Interviewer: The target is a heme oxygenase from Alteromonadaceae, possibly just one domain of it: MNINKLFLALRESSSEPHKQLEATYPFCYQMRSEAFSPLHYGRALSVLRAFHVYAAPFVARLPAEIRHLIIVDDVIDALNLDLQILGVQEEQPEFKSALSSQSPTSLLAFSYVWMGSSMGGSIISRWLQSRHPGLPQQYYRTMAETGANWETFKACATDWAGANNINDDDAGDAARQVFESIINTASHYSEPA

The starting design is a 63-residue minibinder: MSFKFLEGLSEDELEELLEELIELAKKAMRADNGDGDSSKIKRLMKMLDEVFDELDKYREKKK

Predicted starting complex, target first:
Amino acid sequence: MNINKLFLALRESSSEPHKQLEATYPFCYQMRSEAFSPLHYGRALSVLRAFHVYAAPFVARLPAEIRHLIIVDDVIDALNLDLQILGVQEEQPEFKSALSSQSPTSLLAFSYVWMGSSMGGSIISRWLQSRHPGLPQQYYRTMAETGANWETFKACATDWAGANNINDDDAGDAARQVFESIINTASHYSEPA
Amino acid sequence: MSFKFLEGLSEDELEELLEELIELAKKAMRADNGDGDSSKIKRLMKMLDEVFDELDKYREKKK
């Protein structure tokens, strides 16, 4: 087995903020809580929509062989449909980042976080079918469709990063920042008493 | 491979197993980002699917 230093750096820098995101309201009520509800679900999808809408121009700047693996427009459409069905009328959060869409390192970081989130979609979709069959789940079903692209994404992204001389540690730091931005976006909401 | 032992578990035992498998799959996905051992993830996902299927049988009995 050859060590992929780029993806090792991405994983090492993003592991802790990823765990923090899973523990952050409203995500902390997914999959593990009897307190899960349409309210918490709608808020989680709203945070995810803010991320995907913000990520879209970053994805658009990726080389075609990577860009085609990431179906960001379909995912945004799925989120809009789910939120409409849920009847979400709350003020929507805004995603903010200091990362530049002109930076190959930033493009890689956004694509990494995007693709990493797709790998869990099938689990969440099955869990929703089992525990909450009345909730819309088009987002997670759409994300689950892209999970099979992970190995192709790693290979293409590794080659592209090498061709652009992307520093491994810089990529890891950028991915950490994307997760931190999602966590900050979630702070738009306060956990109900 | 069939996970035949699931047929002998109670609904509560299947729910507990489901929660444990979900956590293992999440950890495996985070660990896989750097090395590409996707066969472990595939096996975990298959077991999850079968646990979900067995739980669905209990839900059908309750309708």
């Amino acid at each position: 087995m050859n060590i992929n230093k780029l993806f090792l750096a991405l994983r090492e820098s993003s592991s802790e903020p990823h765990k923090q995101l899973e523990a952050t309201y409203p995500f902390c009520y997914q999959m593990r809580s009897e307190a899960f509800s349409p309210l918490h679900y709608g808020r989680a999808l709203s945070v995810l929509r803010a991320f995907h809408v913000y990520a879209a121009p970053f994805v658009a700047r990726l080389p075609a062989e990577i860009r085609h693996l990431i179906i960001v427009d379909d995912v945004i459409d799925a989120l809009n449909l789910d939120l409409q069905i849920l009847g979400v009328q709350e003020e929507q959060p805004e995603f903010k980042s200091a990362l530049s869409s002109q930076s190959p390192t930033s493009l890689l970081a956004f694509s990494y976080v995007w693709m990493g989130s797709s790998m869990g979609g099938s689990i969440i979709s099955r869990w929703l079918q089992s525990r909450h069959p009345g909730l819309p789940q088009q987002y997670y079903r759409t994300m689950a469709e892209t999970g099979a692209n992970w190995e192709t994404f790693k290979a293409c992204a590794t080659d592209w990063a090498g061709a652009n001389n992307i520093n491994d540690d810089d990529a890891g730091d950028a991915a950490r920042q994307v997760f931190e931005s999602i966590i900050n976006t979630a702070s738009h909401y306060s956990e109900p008493a | 491979m069939s996970f035949k032992f699931l047929e002998g578990l109670s609904e509560d035992e299947l729910e507990e197993l489901l929660e444990e498998l979900i956590e293992l799959a999440k950890k495996a996905m985070r660990a896989d980002n750097g090395d590409g051992d996707s066969s472990k993830i595939k096996r975990l996902m298959k077991m999850l699917d079968e646990v979900f299927d067995e739980l669905d049988k209990y839900r059908e009995k309750k309708k």

Where is the site?

Designer: On a mostly helical surface of the target, including R11, Y112, M119, I123, R126, W127, R131, W150 and K154. Every structure and outcome here is computed, with no affinity measurements behind it.

Interviewer: The start has no reliable pose, so its contacts are unknown. If the binder takes E to D at position 15 and M to A at position 29, both in helix 2, does binding suffer?

Designer: Yes, predicted binding suffers. The pose remains uncertain, so contacts offer no explanation. The start stays the running best.

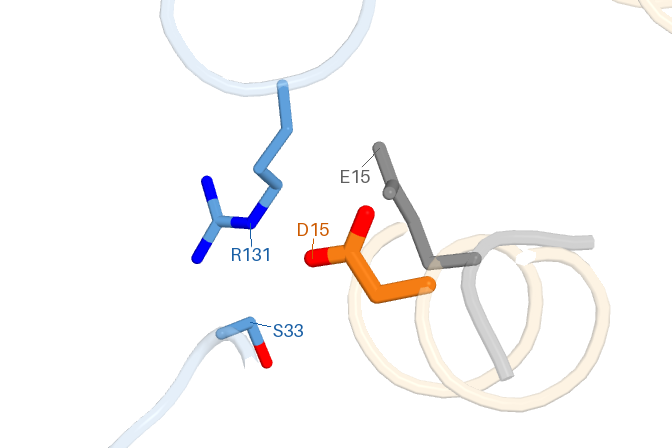
E to D at position 15 near target S33 and R131, with the old binder overlaid on the new pose; close-ups show old side chains gray, new ones orange and target residues blue. Here and below, any dashes link polar atoms that lie close in one sampled model; the discussion ignores those that don't recur across predictions.

Interviewer: With E to M at position 23, in that same unplaced helix, does the binder hold more firmly?

Designer: No, about as firmly in the prediction. M23 finds no consistent partner, and the mutation is dropped.

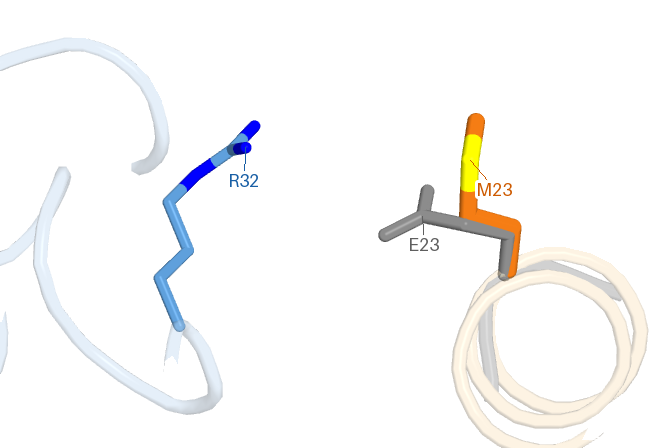
E to M at position 23, with target R32.

Interviewer: Still without known contacts, do M to I at position 29 and D to Q at position 32 bring stronger binding?

Designer: Yes, stronger binding is predicted, making this the running best. I29 lies against target M119 and I123, and Q32 against W150. A branched hydrocarbon and an uncharged amide plausibly suit this greasy patch, though their contributions can't be separated.

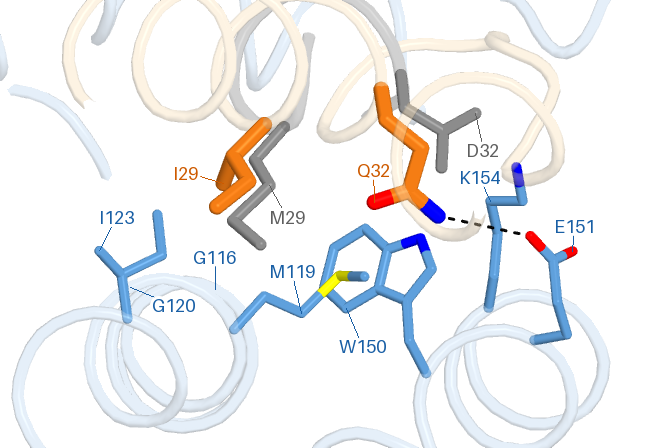
The mutations at positions 29 and 32, with target M119, I123 and W150.

Interviewer: Binder N33 touches target Y112 and W150, and its backbone hydrogen-bonds to Y112. Does N to M at position 33 make a weaker or stronger partner?

Designer: Stronger, the prediction says, and it is kept. M33 preserves those contacts and adds target H18, G116 and M119, while binder G34 gains a backbone bond to K154. The longer, nonpolar side chain probably fills this hollow better.

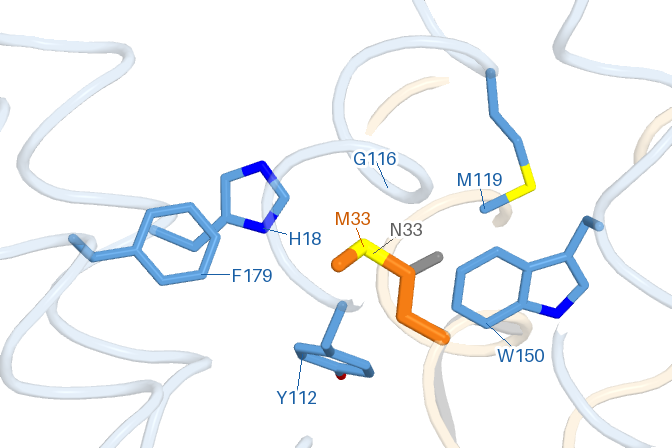
N to M at position 33, with target H18, Y112, G116, M119 and W150.

Interviewer: Now take M to D at position 33, plus three helix 3 mutations: D to E at position 53, L to D at position 55 and R to Q at position 59. D53 pairs with target R126, while L55 grazes R131 and R59 rests on it. Does binding suffer?

Designer: Yes, badly in the prediction, so all are discarded. D33 and D55 form salt bridges with target R11 and R131, but position 33 loses Y112, G116 and M119, and E53 hardly reaches R126. The new ion pairs probably can't repay the lost packing.

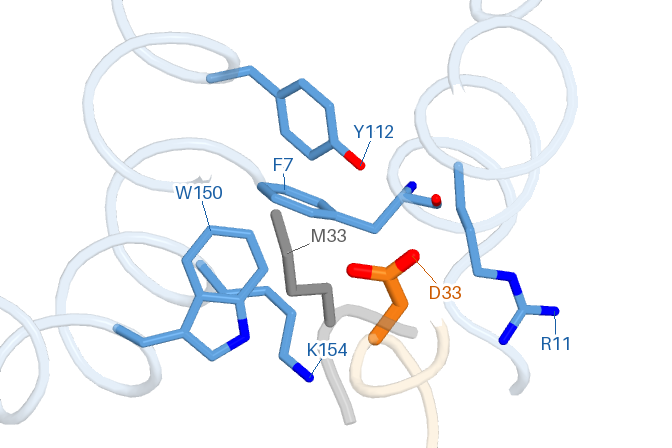
M to D at position 33 with target R11, Y112, W150 and K154, the old binder overlaid on the new pose.

Interviewer: Binder R30 contacts target R11, H18, K19 and E22; A31 grazes R11, L48 grazes I123, and D49 pairs with R126. With R to D at position 30, A to D at position 31, L to M at position 48 and D to N at position 49, is the hold firmer?

Designer: Yes, firmer as modelled, and this becomes the running best. Both new aspartates pair with target R11, and M48 meets I123, though N49 gives up the salt bridge. Acids beside an arginine plausibly help, but no mutation is isolated.

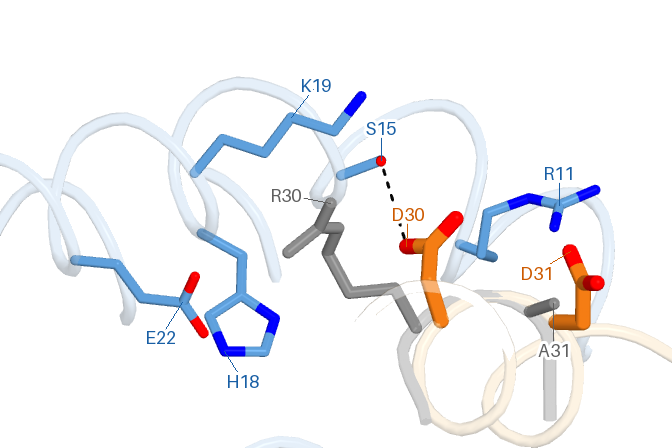
The mutations at positions 30 and 31, with target R11, S15, H18, K19 and E22.

Interviewer: Binder F52 rests on target R126, W127 and S130, and L55 skims R131. Do F to M at position 52 and L to V at position 55 strengthen binding?

Designer: No, predicted binding weakens, and neither stays. M52 loses S130, and V55 has no lasting contact. A flat ring may cover this surface better than a flexible chain.

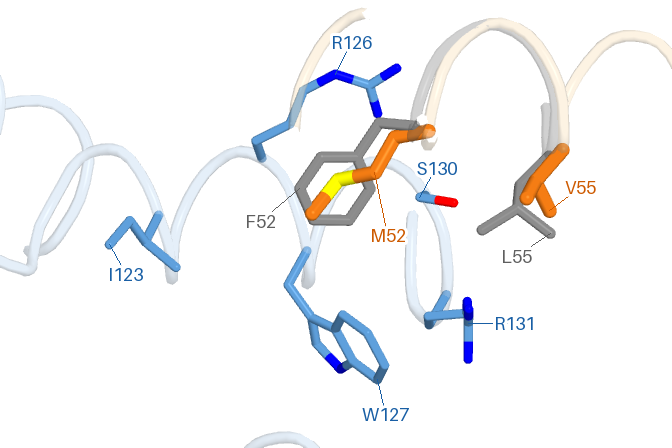
The mutations at positions 52 and 55, with target R126, W127, S130 and R131.

Interviewer: Consider I to F at position 29, D to T at position 35, G to Y at position 36 and R to W at position 59. I29 touches target M119, and R59 touches R131. In the binder's loop, D35 meets I3, N4 and L8, and G36's backbone bonds to K154. Weaker or stronger?

Designer: Far weaker by prediction, with no dependable pose, so it is rejected. Extra bulk may crowd position 29, or the loop may need glycine's flexibility; the cause is unresolved.

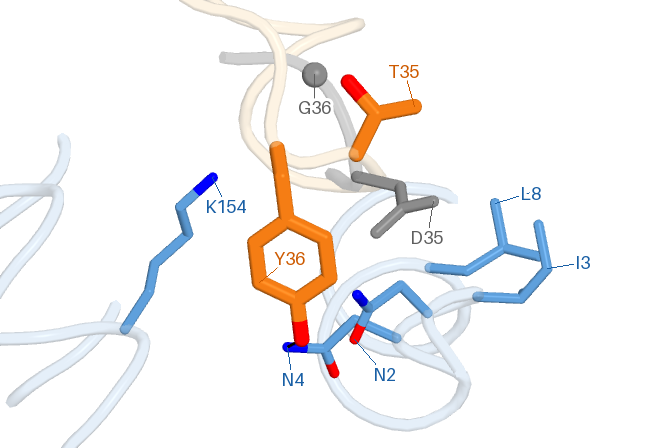
The mutations at positions 35 and 36, with target I3, N4, L8 and K154.

Interviewer: Binder E15 pairs with target R131, L18 brushes it, A25 brushes I123, and F52 sits as before. Does binding suffer with E to Y at position 15, L to F at position 18, A to L at position 25 and F to Y at position 52?

Designer: Yes, the predicted loss is large, and none is kept. Y15 forfeits the salt bridge. F18 takes over target R126, W127 and S130, while Y52 shifts to Q129 and S130. The two rings may compete for one spot.

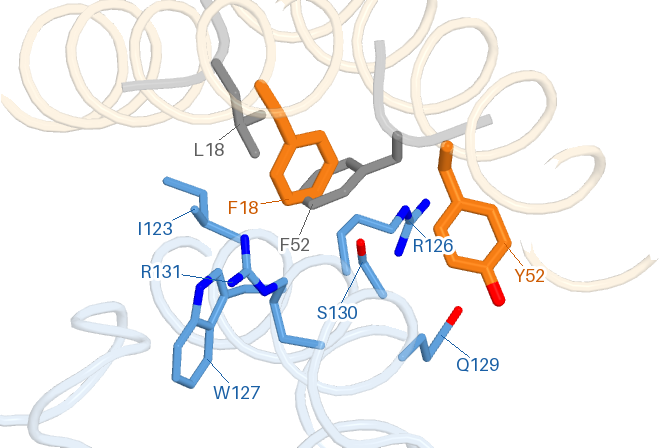
The mutations at positions 18 and 52, with target R126, W127, Q129 and S130.

Interviewer: Binder M33 lies against target Y112, G116, M119 and W150, and F52 against R126, W127 and S130. With M to Q at position 33 and F to L at position 52, is the grip firmer?

Designer: No, much looser in the model, so both go. Q33 hydrogen-bonds to the backbone of G116 but stops packing against it and Y112, and L52 loses W127. Reduced nonpolar contact at both spots is the likely cost.

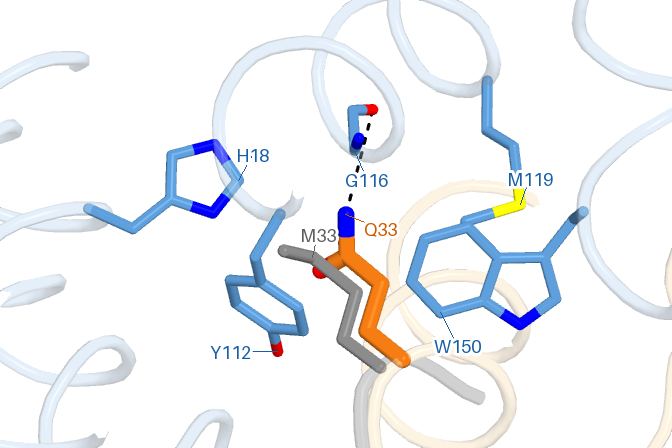
M to Q at position 33, with target Y112, G116, M119 and W150.

Interviewer: Binder I41, in helix 3, has no regular partner. Does I to R at position 41, with F to Y at position 52 over target R126, W127 and S130, bring stronger binding?

Designer: Yes, computed binding strengthens, giving a new running best. Y52 keeps all three partners, and R41 just grazes target M119 and G147. Binder A25 and I29 gain contact with I123 as M48 loses it. These shifts don't clearly explain the gain.

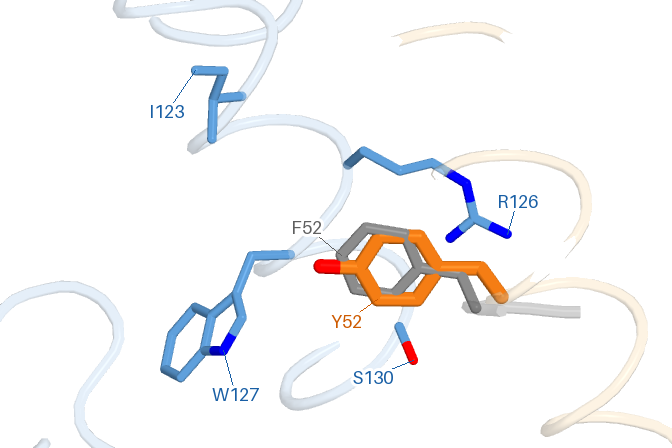
F to Y at position 52, with target I123, R126, W127 and S130.

Interviewer: What about Y to F at position 52, on that patch, with E to A at position 60, which has no steady contact? Weaker or stronger?

Designer: Neither, as predicted, so the running best stands. F52 touches the same residues, suggesting the hydroxyl adds little and hinting that R41 matters in the previous design.

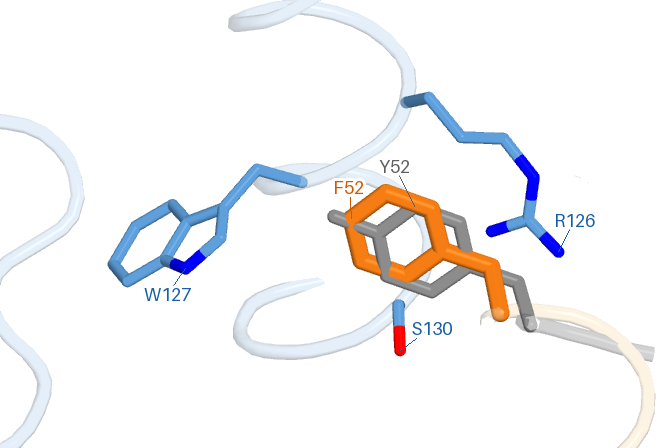
Y to F at position 52, with target R126, W127 and S130.

Interviewer: Binder E50 in helix 3 also lacks a partner. Does E to A at position 50 hurt binding?

Designer: No, predicted binding holds steady, probably because neither side chain engages the target. It isn't adopted.

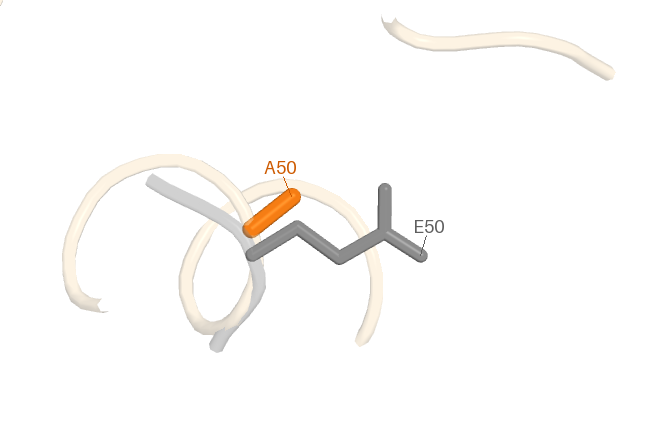
E to A at position 50, with no target residue close enough to draw.

Interviewer: Binder E15 pairs with target R131, and I22 touches target M31. With E to M at position 15 and I to D at position 22, is the hold firmer?

Designer: No, less firm in the prediction, and both are dropped. M15 merely leans on R131, while D22 leaves M31 to pair with target R32. That new salt bridge seems not to offset the lost ion pair and nonpolar contact.

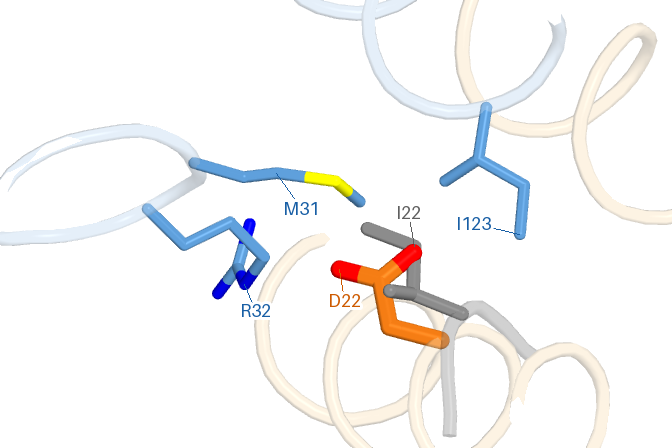
I to D at position 22, with target M31, R32 and I123.

Interviewer: Binder D37, in the loop, skims target E151; R59 hydrogen-bonds to S130 near the like-charged R131. Do D to Y at position 37 and R to W at position 59 strengthen binding?

Designer: No, modelled binding matches the running best, which stays. Y37 has no stable contact, and W59 lies on R131. Relieving repulsion may balance losing the hydrogen bond.

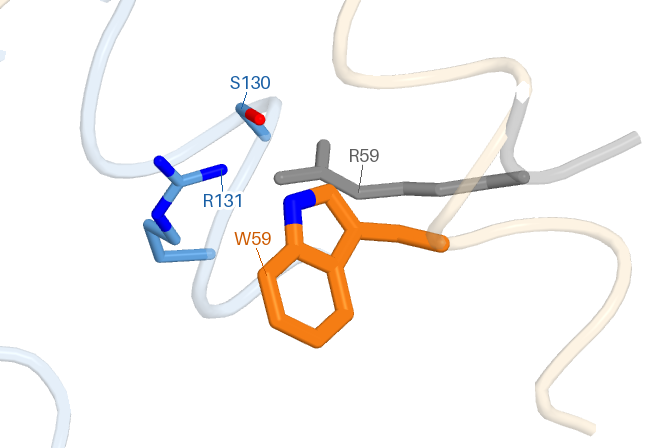
R to W at position 59, with target S130 and R131.

Interviewer: Binder A25 touches target I123. Q32 touches M119 and W150 and hydrogen-bonds to E151. Take A to V at position 25 and Q to M at position 32, again with Y to F at position 52 and E to A at position 60. Weaker or stronger?

Designer: Apparently neither, by prediction, and nothing carries forward. V25 still meets I123. M32 keeps the packing and backbone bonds to target W150 and K154, so the bond to E151 looks dispensable.

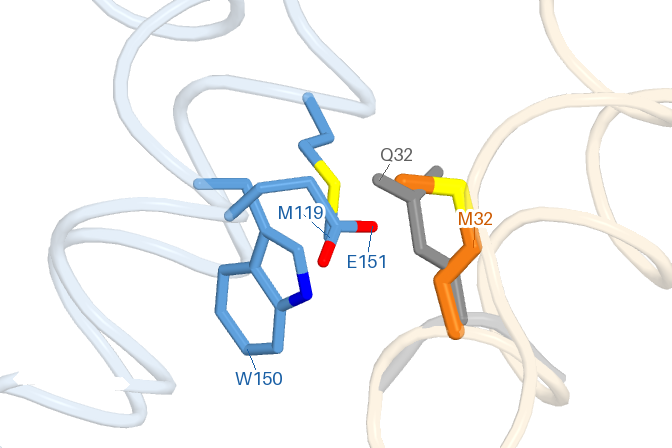
Q to M at position 32, with target M119, W150 and E151.

Interviewer: Does binding suffer with D to P at position 37, where the aspartate skims target E151?

Designer: No, it is predicted to hold steady, and D37 stays. P37 finds no partner. Binder Q32 and G34 lose backbone bonds to target K154, but D35 gains a salt bridge there, perhaps compensating.

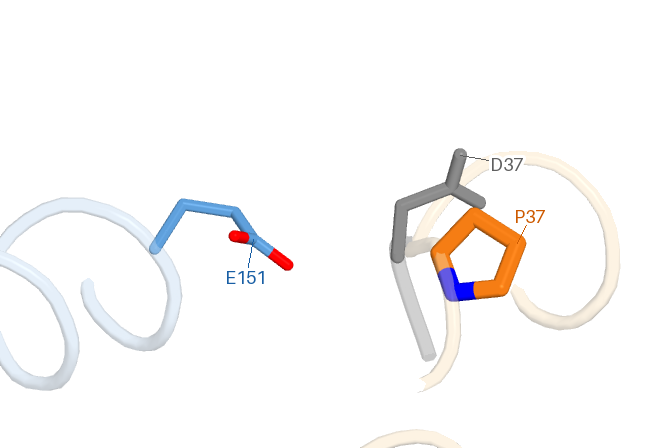
D to P at position 37, with target E151.

Interviewer: Binder Q32 meets target M119, W150 and E151, and D56 brushes R126 and S130. With Q to N at position 32 and D to E at position 56, is the hold firmer?

Designer: No, about as firm in the model, so neither is kept. N32 retains only the backbone bonds to target W150 and K154, and E56 grazes R126. The backbone may matter more than the side chain at 32.

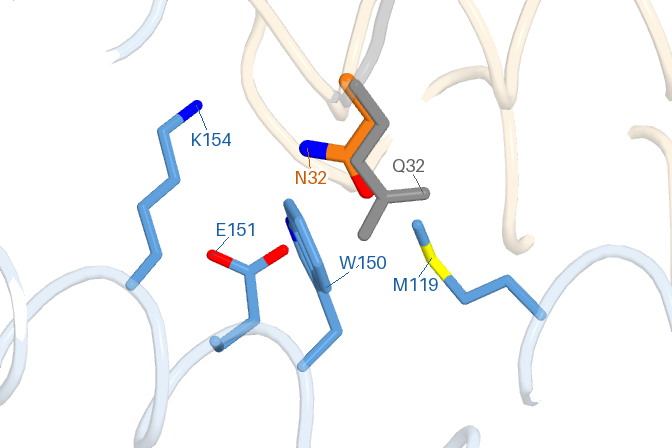
Q to N at position 32, with target M119, W150, E151 and K154.

Interviewer: Which design is best overall?

Designer: The one that introduces R41 alongside Y52, also carrying I29, D30, D31, Q32, M33, M48 and N49. Its modelled interface is confident, and its predicted binding is far better than the start's: MSFKFLEGLSEDELEELLEELIELAKKAIDDQMGDGDSSKRKRLMKMMNEVYDELDKYREKKK

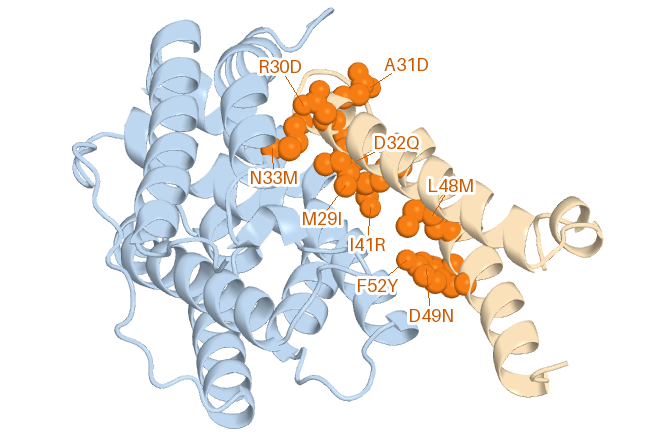
The whole final complex, target pale blue and binder pale orange, with side chains changed from the start as orange spheres.

Interviewer: What does this target want from a binder?

Designer: The predictions favor a nonpolar center: methionine at binder position 33 against target Y112, G116, M119 and W150, with I29, A25 and M45 around I123. They favor an aromatic ring, F or Y, at 52 over target R126, W127 and S130. Around these, acids at binder 30, 15 and 53 meet target R11, R131 and R126, and the backbone at 32, 34 and 36 bonds to K154. Binder positions 32, 37, 50 and 60 appear tolerant.

The warnings come from combined mutations, so they are less certain. Avoid polar residues at 33, losing the ring at 52 or the acid at 15, a competing ring at 18, and added bulk at 29 and 36.